# Fitting an antibody to a Clostridium transcription factor

How does an antibody grip a surface where charged and polar groups, comfortable in water, lie among nonpolar side chains and exposed backbone? Burying a polar group costs energy unless the binder replaces the water it displaces. That was the problem posed by a patch of helices and loops on our target, a putative phage-related transcriptional factor from Clostridium.

Target sequence: MIKIYISDLLGKYKKNQAWLAQETGIRPASISNFYYEKVKRIELDQLEAIYKAFKQLDKNIKFTDIINIVDNEEKAKD

Starting antibody Fv: VH: QVQLQESGPGLVKPSETLSLTCTVSGFPVSSFAQHWVRQAPGKGLEWLGVIDIVYDIDYNTPFTSRLTISVDTSKNQFSLKLSSVTAADTAVYYCARANKGPFDHWGQGTLVTVSS VL: EIVLTQSPDFQSVTPKEKVTITCRASQSVENFLHWYQQKPDQSPKLLIKHATTLHSGIPSRFSGSGSGTDFTLTINSLEAEDAATYYCQQTLQLPWTFGQGTKLEIK

The two are predicted to dock like this:
């Protein structure tokens, strides 16, 4: 399944949804939907903006740190 | 060279629709969130709404039923329509570009008067 | 809705003096607080972003301080061209809101 890690990244870098909305130019309602994983789609421009925002905090960040395909078995071990 | 310029009629009759266009130059309209702000004569600034980099929109609560923001990327423009206007909607209307929160560029503003 | 209350509403000031304007938020806005200058018949101009960061091209006599609920704009050694109305703005939470404004006039 595809998993969105935006809430985890915000927690890791001690940033909030408002910071991400402002940094990316994405409206706050969309950031909230990403945060709570309430989305069926993300626009490519949104993904790029989100990646660039976190890249400013961590030069080693990869796009798979933001969105990735994960094995359901791996999540069951949580 | 970043510029925003409001245009539209300066006089609107009560109960009609106020319609304004912001023409943007020096950057693609899709590269930043774009905002509308107004200022009634002698009063403070009031935030109206935003259109974001993927054209999703938020409005200030009092305006959700009357306000429409839209974009025309081929003309590098975004627009405001406010329906059912009254004298209380008389204001200078500004378009503005947000850069990581604050508005780093504003249009010159256009006065719209609502009068019979 | 987050209300921003500025003090004072109006101040008559002498050139070369230090001027302090405050902005108080009804709840924490963290550092998502910005300052604008508006001269008569002109659009607002960004001065300070994120409470403390001077915007590009703004004279160094302007500075900002504070976080959370209490913020200050300071003009060190006021110049005649600084006669204007000053607004704070918060961008933490929708709807985005402005303070009511502080008008500075030159004596």
């Amino acid at each position: 399944m595809i998993k969105i890690y935006i809430s985890d990244l915000l927690g890791k870098y001690k940033k909030n949804q408002a910071w991400l909305a402002q940094e990316t130019g994405i409206r706050p309602a969309s950031i909230s939907n990403f945060y709570y994983e309430k989305v069926k789609r993300i626009e490519l421009d949104q993904l790029e903006a989100i990646y660039k925002a976190f890249k400013q905090l961590d030069k080693n960040i990869k796009f798979t740190d933001i969105i990735n395909i994960v094995d359901n078995e791996e999540k069951a071990k949580d | 060279q970043v510029q925003l310029q409001e245009s539209g009629p300066g006089l609107v009759k009560p109960s009609e629709t106020l319609s304004l266009t912001c023409t943007v130059s020096g950057f693609p309209v899709s590269s930043f969130a774009q905002h509308w702000v107004r200022q009634a004569p002698g009063k403070g600034l009031e935030w109206l709404g935003v259109i974001d980099i993927v054209y999703d929109i938020d409005y200030n609560t009092p305006f959700t039923s009357r306000l429409t923001i839209s974009v025309d990327t081929s003309k590098n423009q975004f627009s405001l329509k406010l329906s059912s206007v009254t004298a209380a909607d008389t204001a200078v209307y500004y378009c503005a570009r947000a850069n990581k929160g604050p508005f780093d560029h504003w249009g010159q503003g256009t006065l719209v008067t609502v009068s019979s | 809705e987050i209300v921003l209350t500025q003090s004072p509403d109006f101040q008559s000031v002498t050139p070369k003096e230090k001027v302090t304007i405050t902005c108080r938020a009804s709840q924490s806005v963290e550092n998502f607080l910005h300052w604008y200058q508006q001269k008569p018949d002109q659009s607002p101009k960004l001065l300070i972003k994120h409470a403390t960061t001077l915007h590009s091209g703004i004279p160094s006599r302007f500075s900002g301080s504070g976080s959370g609920t209490d913020f200050t704009l300071t003009i060190n050694s006021l110049e005649a061209e600084d006669a204007a109305t000053y607004y704070c703005q918060q961008t933490l939470q929708l709807p985005w809101t402005f303070g009511q404004g502080t008008k500075l006039e030159i004596k």

Every structure and binding outcome here was computed, and none was measured. Residues are numbered sequentially along each chain, not by an antibody convention. Each trial was made from the best design so far, which we will call the template, and compared with it.

In the starting model, heavy-chain CDR-H2 lay along the target's G25–R27 loop and CDR-H3 reached target E23, while the light chain gathered around target Q22.

## Heavy-chain D52T

Against the target, the D52T variant was predicted to perform far worse than the template. This CDR-H2 aspartate had rested against target I26 and R27 and hydrogen-bonded to the R27 backbone. Threonine still touched R27 but lost the bond and the I26 contact, and heavy-chain A33 came away from target G25. The carboxylate probably helped seat the whole loop, and D52 stayed.

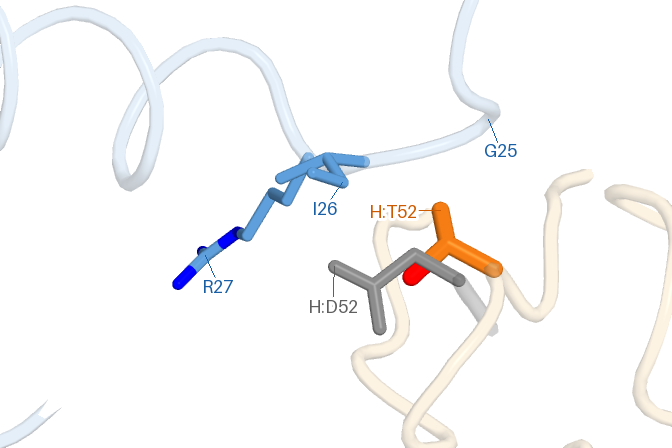
Heavy-chain D52T, with the old side chain in gray, the new one in orange, and target G25, I26 and R27 in blue. In every panel, a dashed line is a polar contact in that particular model; some don't hold up in repeat predictions, and the text doesn't count them.

## Heavy-chain D58E + light-chain H34N

As far as predicted binding went, D58E + H34N was severely detrimental. Heavy-chain D58 had formed a salt bridge with target R27, while light-chain H34, in CDR-L1, only grazed target Q22. The variant could not be placed reliably on the target. A longer acid may have spoiled the salt bridge, but neither substitution could be blamed alone, and both were dropped.

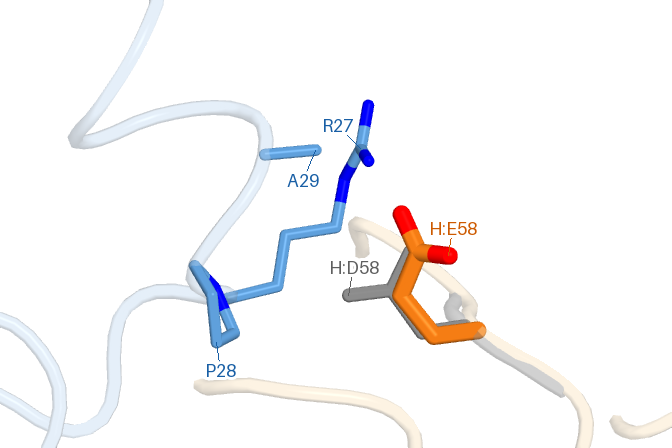
Heavy-chain D58E laid onto the template's pose, beside target R27, P28 and A29.

## Light-chain F32Y

With F32Y adopted, the target was expected to be held more tightly. The CDR-L1 phenylalanine had lain against target A18, W19 and Q22, and tyrosine kept W19 and Q22. Its hydroxyl may have suited the polar surroundings, though no new contact explained the gain. This variant became the template.

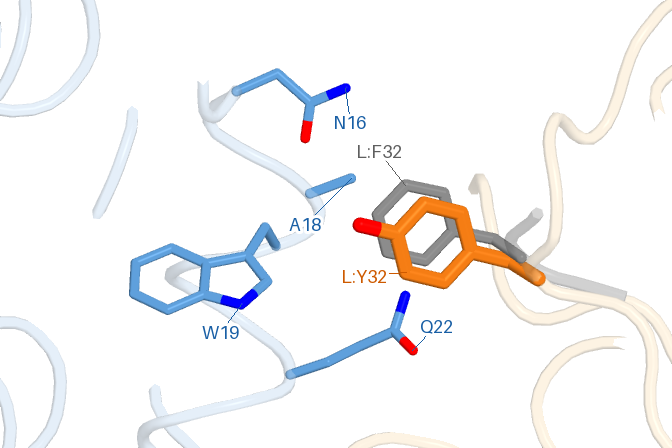
Light-chain F32Y beside target N16, A18, W19 and Q22.

## Heavy-chain G101Y

G101Y was a large loss for predicted binding. This CDR-H3 glycine had only brushed target Q22, yet with tyrosine no dependable binding arrangement emerged. Glycine takes little room and permits unusual backbone angles, and either property could have mattered. The template kept it.

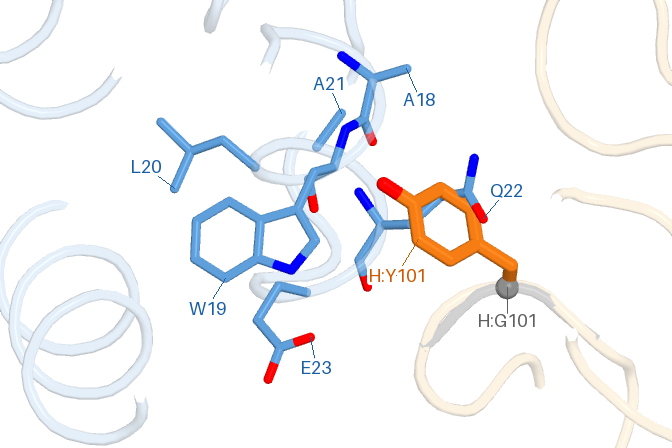
Heavy-chain G101Y laid onto the template's pose, beside target A18 through E23.

## Heavy-chain D52Q + V54Y

When D52Q + V54Y was applied, contact with the target was predicted to weaken sharply. Heavy-chain D52 had bonded to the target's R27 backbone, and V54 had leaned against target E43 and Q46. The variant's position on the target was uncertain. Both replacements were larger, so crowding around CDR-H2 was plausible, but their effects could not be separated. Neither was kept.

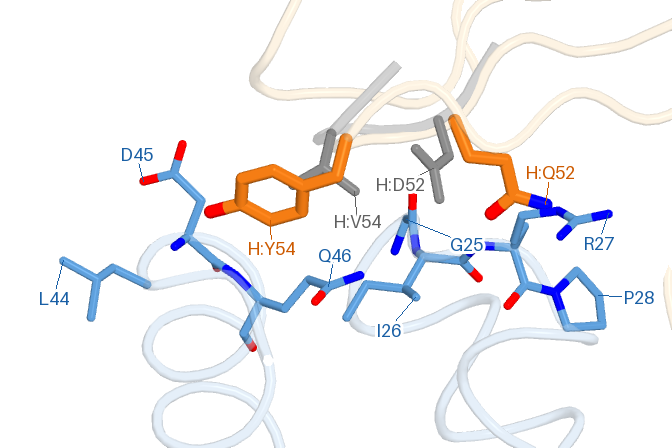
Heavy-chain D52Q + V54Y laid onto the template's pose, near target G25–P28 and L44–Q46.

## Heavy-chain I53S

The model said I53S greatly weakened the interface. In CDR-H2, isoleucine had covered target G25 and I26 while its backbone hydrogen-bonded to that of G25. Serine lost the bond and merely skimmed target T24, G25 and I26. The nonpolar side chain apparently helped hold the backbones together, and it stayed.

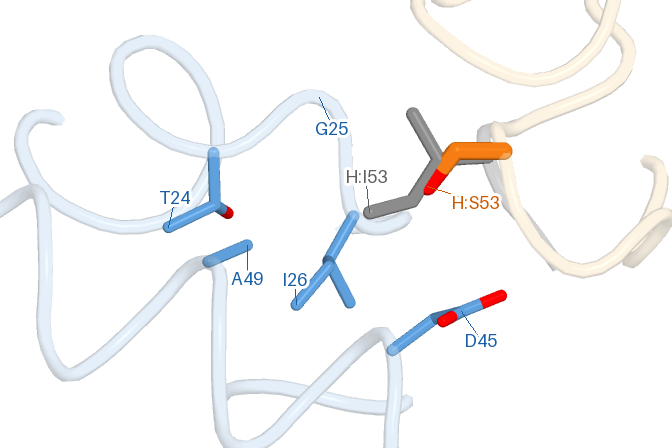
Heavy-chain I53S among target T24, G25, I26, D45 and A49.

## Light-chain Y32W

The Y32W variant performed far worse than the template in the prediction. Tyrosine had touched target W19 and Q22. Tryptophan reached these and A18 as well, but the antibody shifted on the target. Making room for the larger ring may have compromised the fit elsewhere, so an added contact was no assurance of a gain. The template kept tyrosine.

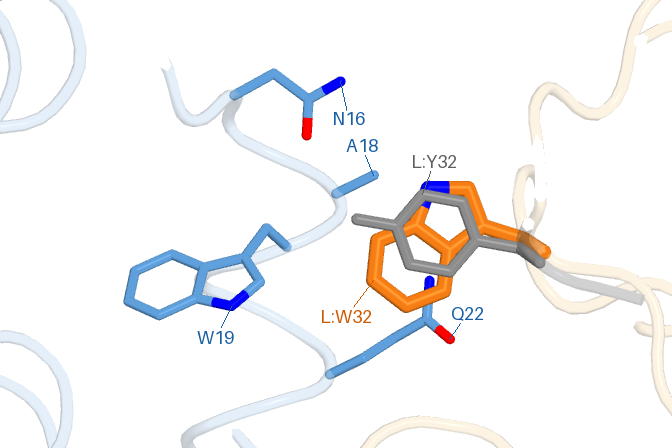
Light-chain Y32W beside target N16, A18, W19 and Q22.

## Light-chain T91Y

For computed binding, T91Y was strongly detrimental. This CDR-L3 threonine had hydrogen-bonded to target Q22 through both backbone and side chain. Tyrosine preserved the backbone bond but otherwise just leaned on Q22, and a new contact between light-chain W96 and target P28 did not compensate. The ring presumably carried its hydroxyl too far out to meet the glutamine. T91 stayed.

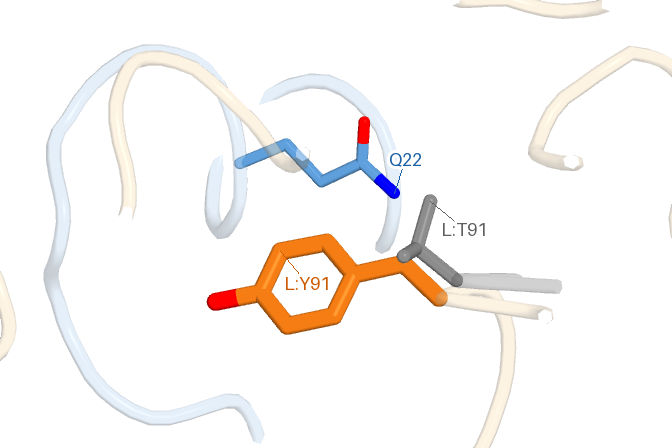
Light-chain T91Y beside target Q22.

## Heavy-chain I53L

With I53L in place, the target was expected to be held much more weakly. Leucine retained isoleucine's contacts with target G25 and I26 and added D45, but the backbone bond to G25 disappeared. Because these side chains are isomers, the result pointed to shape: moving the branch outward may have displaced the backbone. Leucine was dropped.

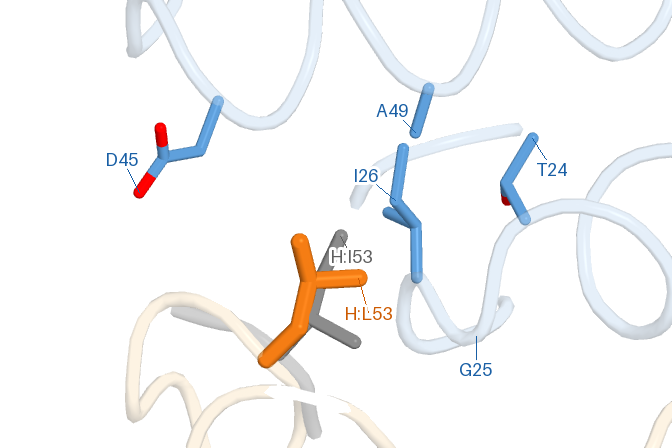
Heavy-chain I53L among target T24, G25, I26, D45 and A49.

## Heavy-chain D52I

D52I was a major loss for modelled binding. Aspartate had contacted target I26 and R27, whereas the isoleucine variant found no convincing placement. A hydrocarbon side chain cannot hydrogen-bond to the R27 backbone. Together with the threonine and glutamine variants, this suggested a need for a short, precisely placed acceptor, and D52 remained.

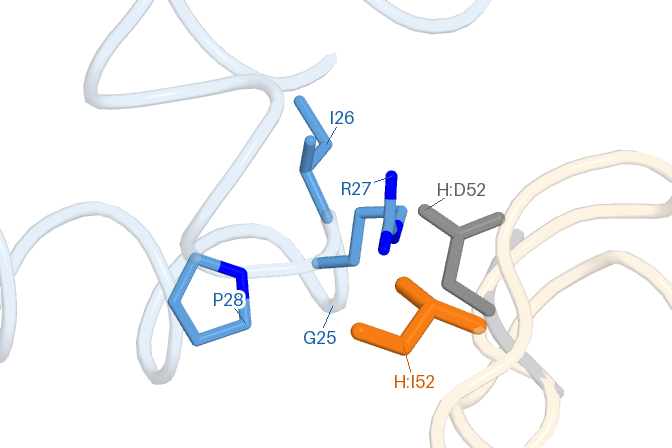
Heavy-chain D52I laid onto the template's pose, beside target G25, I26, R27 and P28.

## Heavy-chain I53V

When I53V was applied, the hold on the target was predicted to weaken, though less than with serine or leucine. Valine kept the backbone bond and the contact with target G25 but no longer reached I26. It branches at the same carbon as isoleucine, which probably preserved the backbone geometry, while being a carbon shorter cost it reach. The template was unchanged.

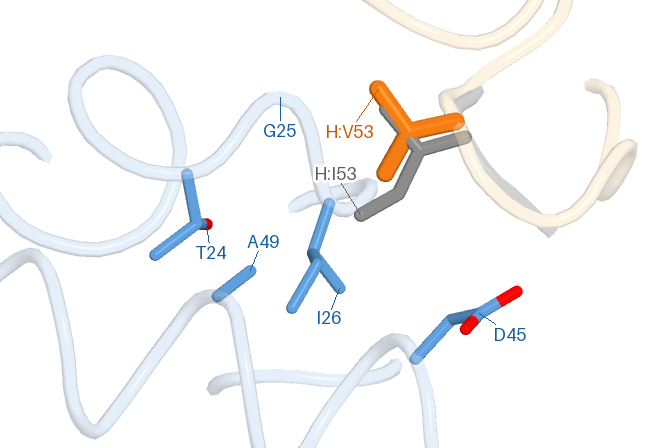
Heavy-chain I53V among target T24, G25, I26, D45 and A49.

## Heavy-chain I53N

According to the model, I53N badly weakened the interface. Asparagine hydrogen-bonded to the backbone of target T24 but gave up isoleucine's interactions with G25 and I26. Light-chain Y32 also lost touch with target W19. The new polar bond seemed a poor exchange for a close nonpolar fit, and isoleucine stayed.

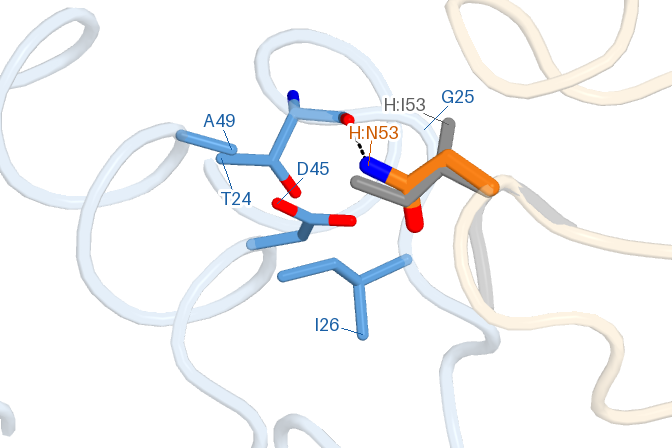
Heavy-chain I53N among target T24, G25, I26, D45 and A49.

## Heavy-chain I57A

Against the target, the I57A variant was predicted to perform better than the template. This CDR-H2 position made only glancing contact with target R27 before and after, so the contacts did not explain the gain. Perhaps a smaller side chain let the binder's loop settle more comfortably. A57 joined light-chain Y32 in the new template.

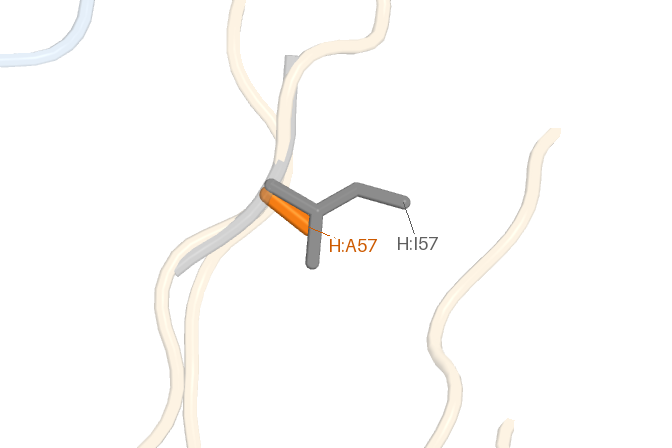
Heavy-chain I57A, with no target residue close enough to be drawn.

## Heavy-chain K100L

As far as predicted binding went, K100L was highly detrimental. The CDR-H3 lysine had lain along target E23 and formed a salt bridge with it. Leucine maintained contact but offered no charge, probably leaving the acid partly covered and without a partner. K100 was retained.

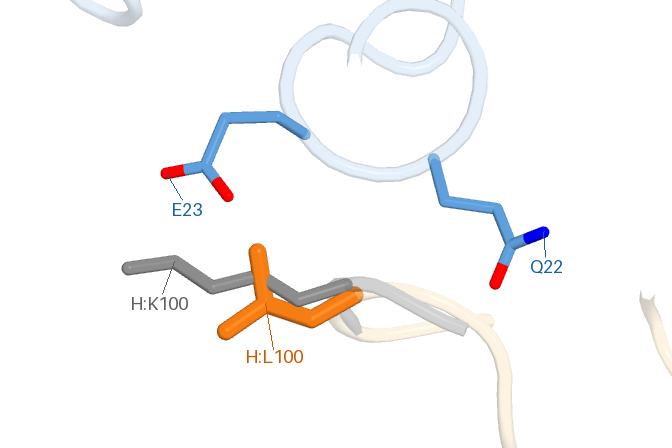
Heavy-chain K100L beside target Q22 and E23.

## Heavy-chain D56E + light-chain W96Y

With D56E + W96Y, the target was expected to be held about equally tightly. In this template, heavy-chain D56 of CDR-H2 rested against target R27. The longer glutamate did too, and added a hydrogen bond to target S30. Meanwhile, light-chain W96 of CDR-L3 had pressed against target Q22, which tyrosine scarcely reached. A gain and a loss may have cancelled, and the pair was not carried forward.

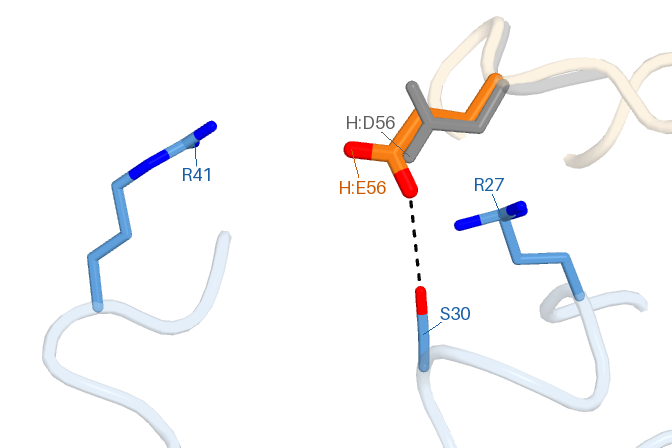
Heavy-chain D56E beside target R27, S30 and R41.

## Heavy-chain D56E + light-chain Y32F

D56E + Y32F was a gain for predicted binding. Heavy-chain E56 again kept the contact with target R27 and added the bond to S30. Light-chain Y32, which in this template touched target Q22 and hydrogen-bonded to N16, gave way to a phenylalanine lying across target A18, W19 and Q22.

Recall that tyrosine had been favored earlier. The preference may have changed with the surrounding sequence, or glutamate may have outweighed a cost of restoring phenylalanine. Neither substitution was tried alone on this template, so the credit went to the pair, and both were kept.

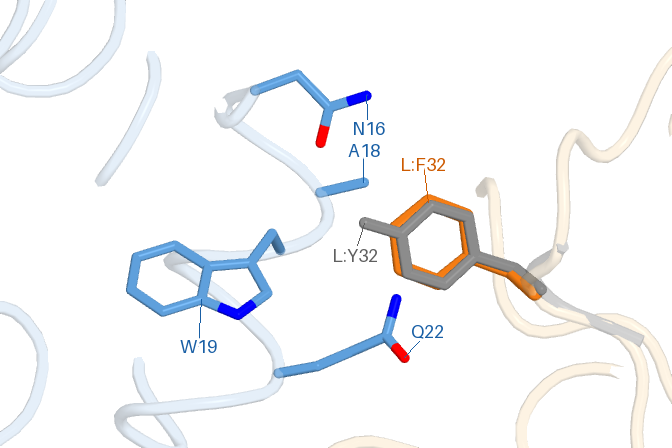
Light-chain Y32F beside target N16, A18, W19 and Q22.

## Heavy-chain D56E + I57A: the resulting design

That variant was the best overall. With light-chain F32 restored, it differed from the start only by heavy-chain D56E + I57A. Its interface was modelled with confidence, and its predicted binding was far better than that of the starting design.

Final antibody Fv: VH: QVQLQESGPGLVKPSETLSLTCTVSGFPVSSFAQHWVRQAPGKGLEWLGVIDIVYEADYNTPFTSRLTISVDTSKNQFSLKLSSVTAADTAVYYCARANKGPFDHWGQGTLVTVSS VL: EIVLTQSPDFQSVTPKEKVTITCRASQSVENFLHWYQQKPDQSPKLLIKHATTLHSGIPSRFSGSGSGTDFTLTINSLEAEDAATYYCQQTLQLPWTFGQGTKLEIK

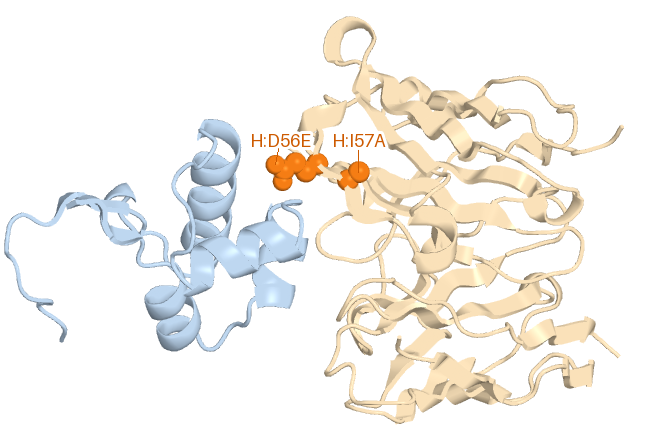
The whole final complex, with the target in pale blue, the binder in pale orange, and the heavy-chain D56E + I57A side chains as orange spheres.

## What this target wanted from a binder

Along the target's G25–R27 loop, the predictions favored a short acid at heavy-chain 52 to bond with the backbone, and isoleucine at heavy-chain 53, apparently for both its branching and its reach. They favored alanine over isoleucine at heavy-chain 57. The best design also had heavy-chain E56 reaching target S30, D58 pairing with target R27 and V54 against target E43 and Q46, although none of those positions was tested alone.

Around target Q22 and E23, the predictions favored a positive charge at heavy-chain 100, glycine at heavy-chain 101, a small hydrogen-bonding side chain at light-chain 91, and phenylalanine or tyrosine at light-chain 32. Light-chain W96 completed the cover over Q22, with less direct evidence for its importance.

They argued against larger rings at light-chain 32 and 91 or heavy-chain 101, against polar or reshaped side chains at heavy-chain 53, and against trading the charges at heavy-chain 52 and 100 for hydrocarbon. In these models, a new contact did not make up for losing a hydrogen bond to the target loop's backbone.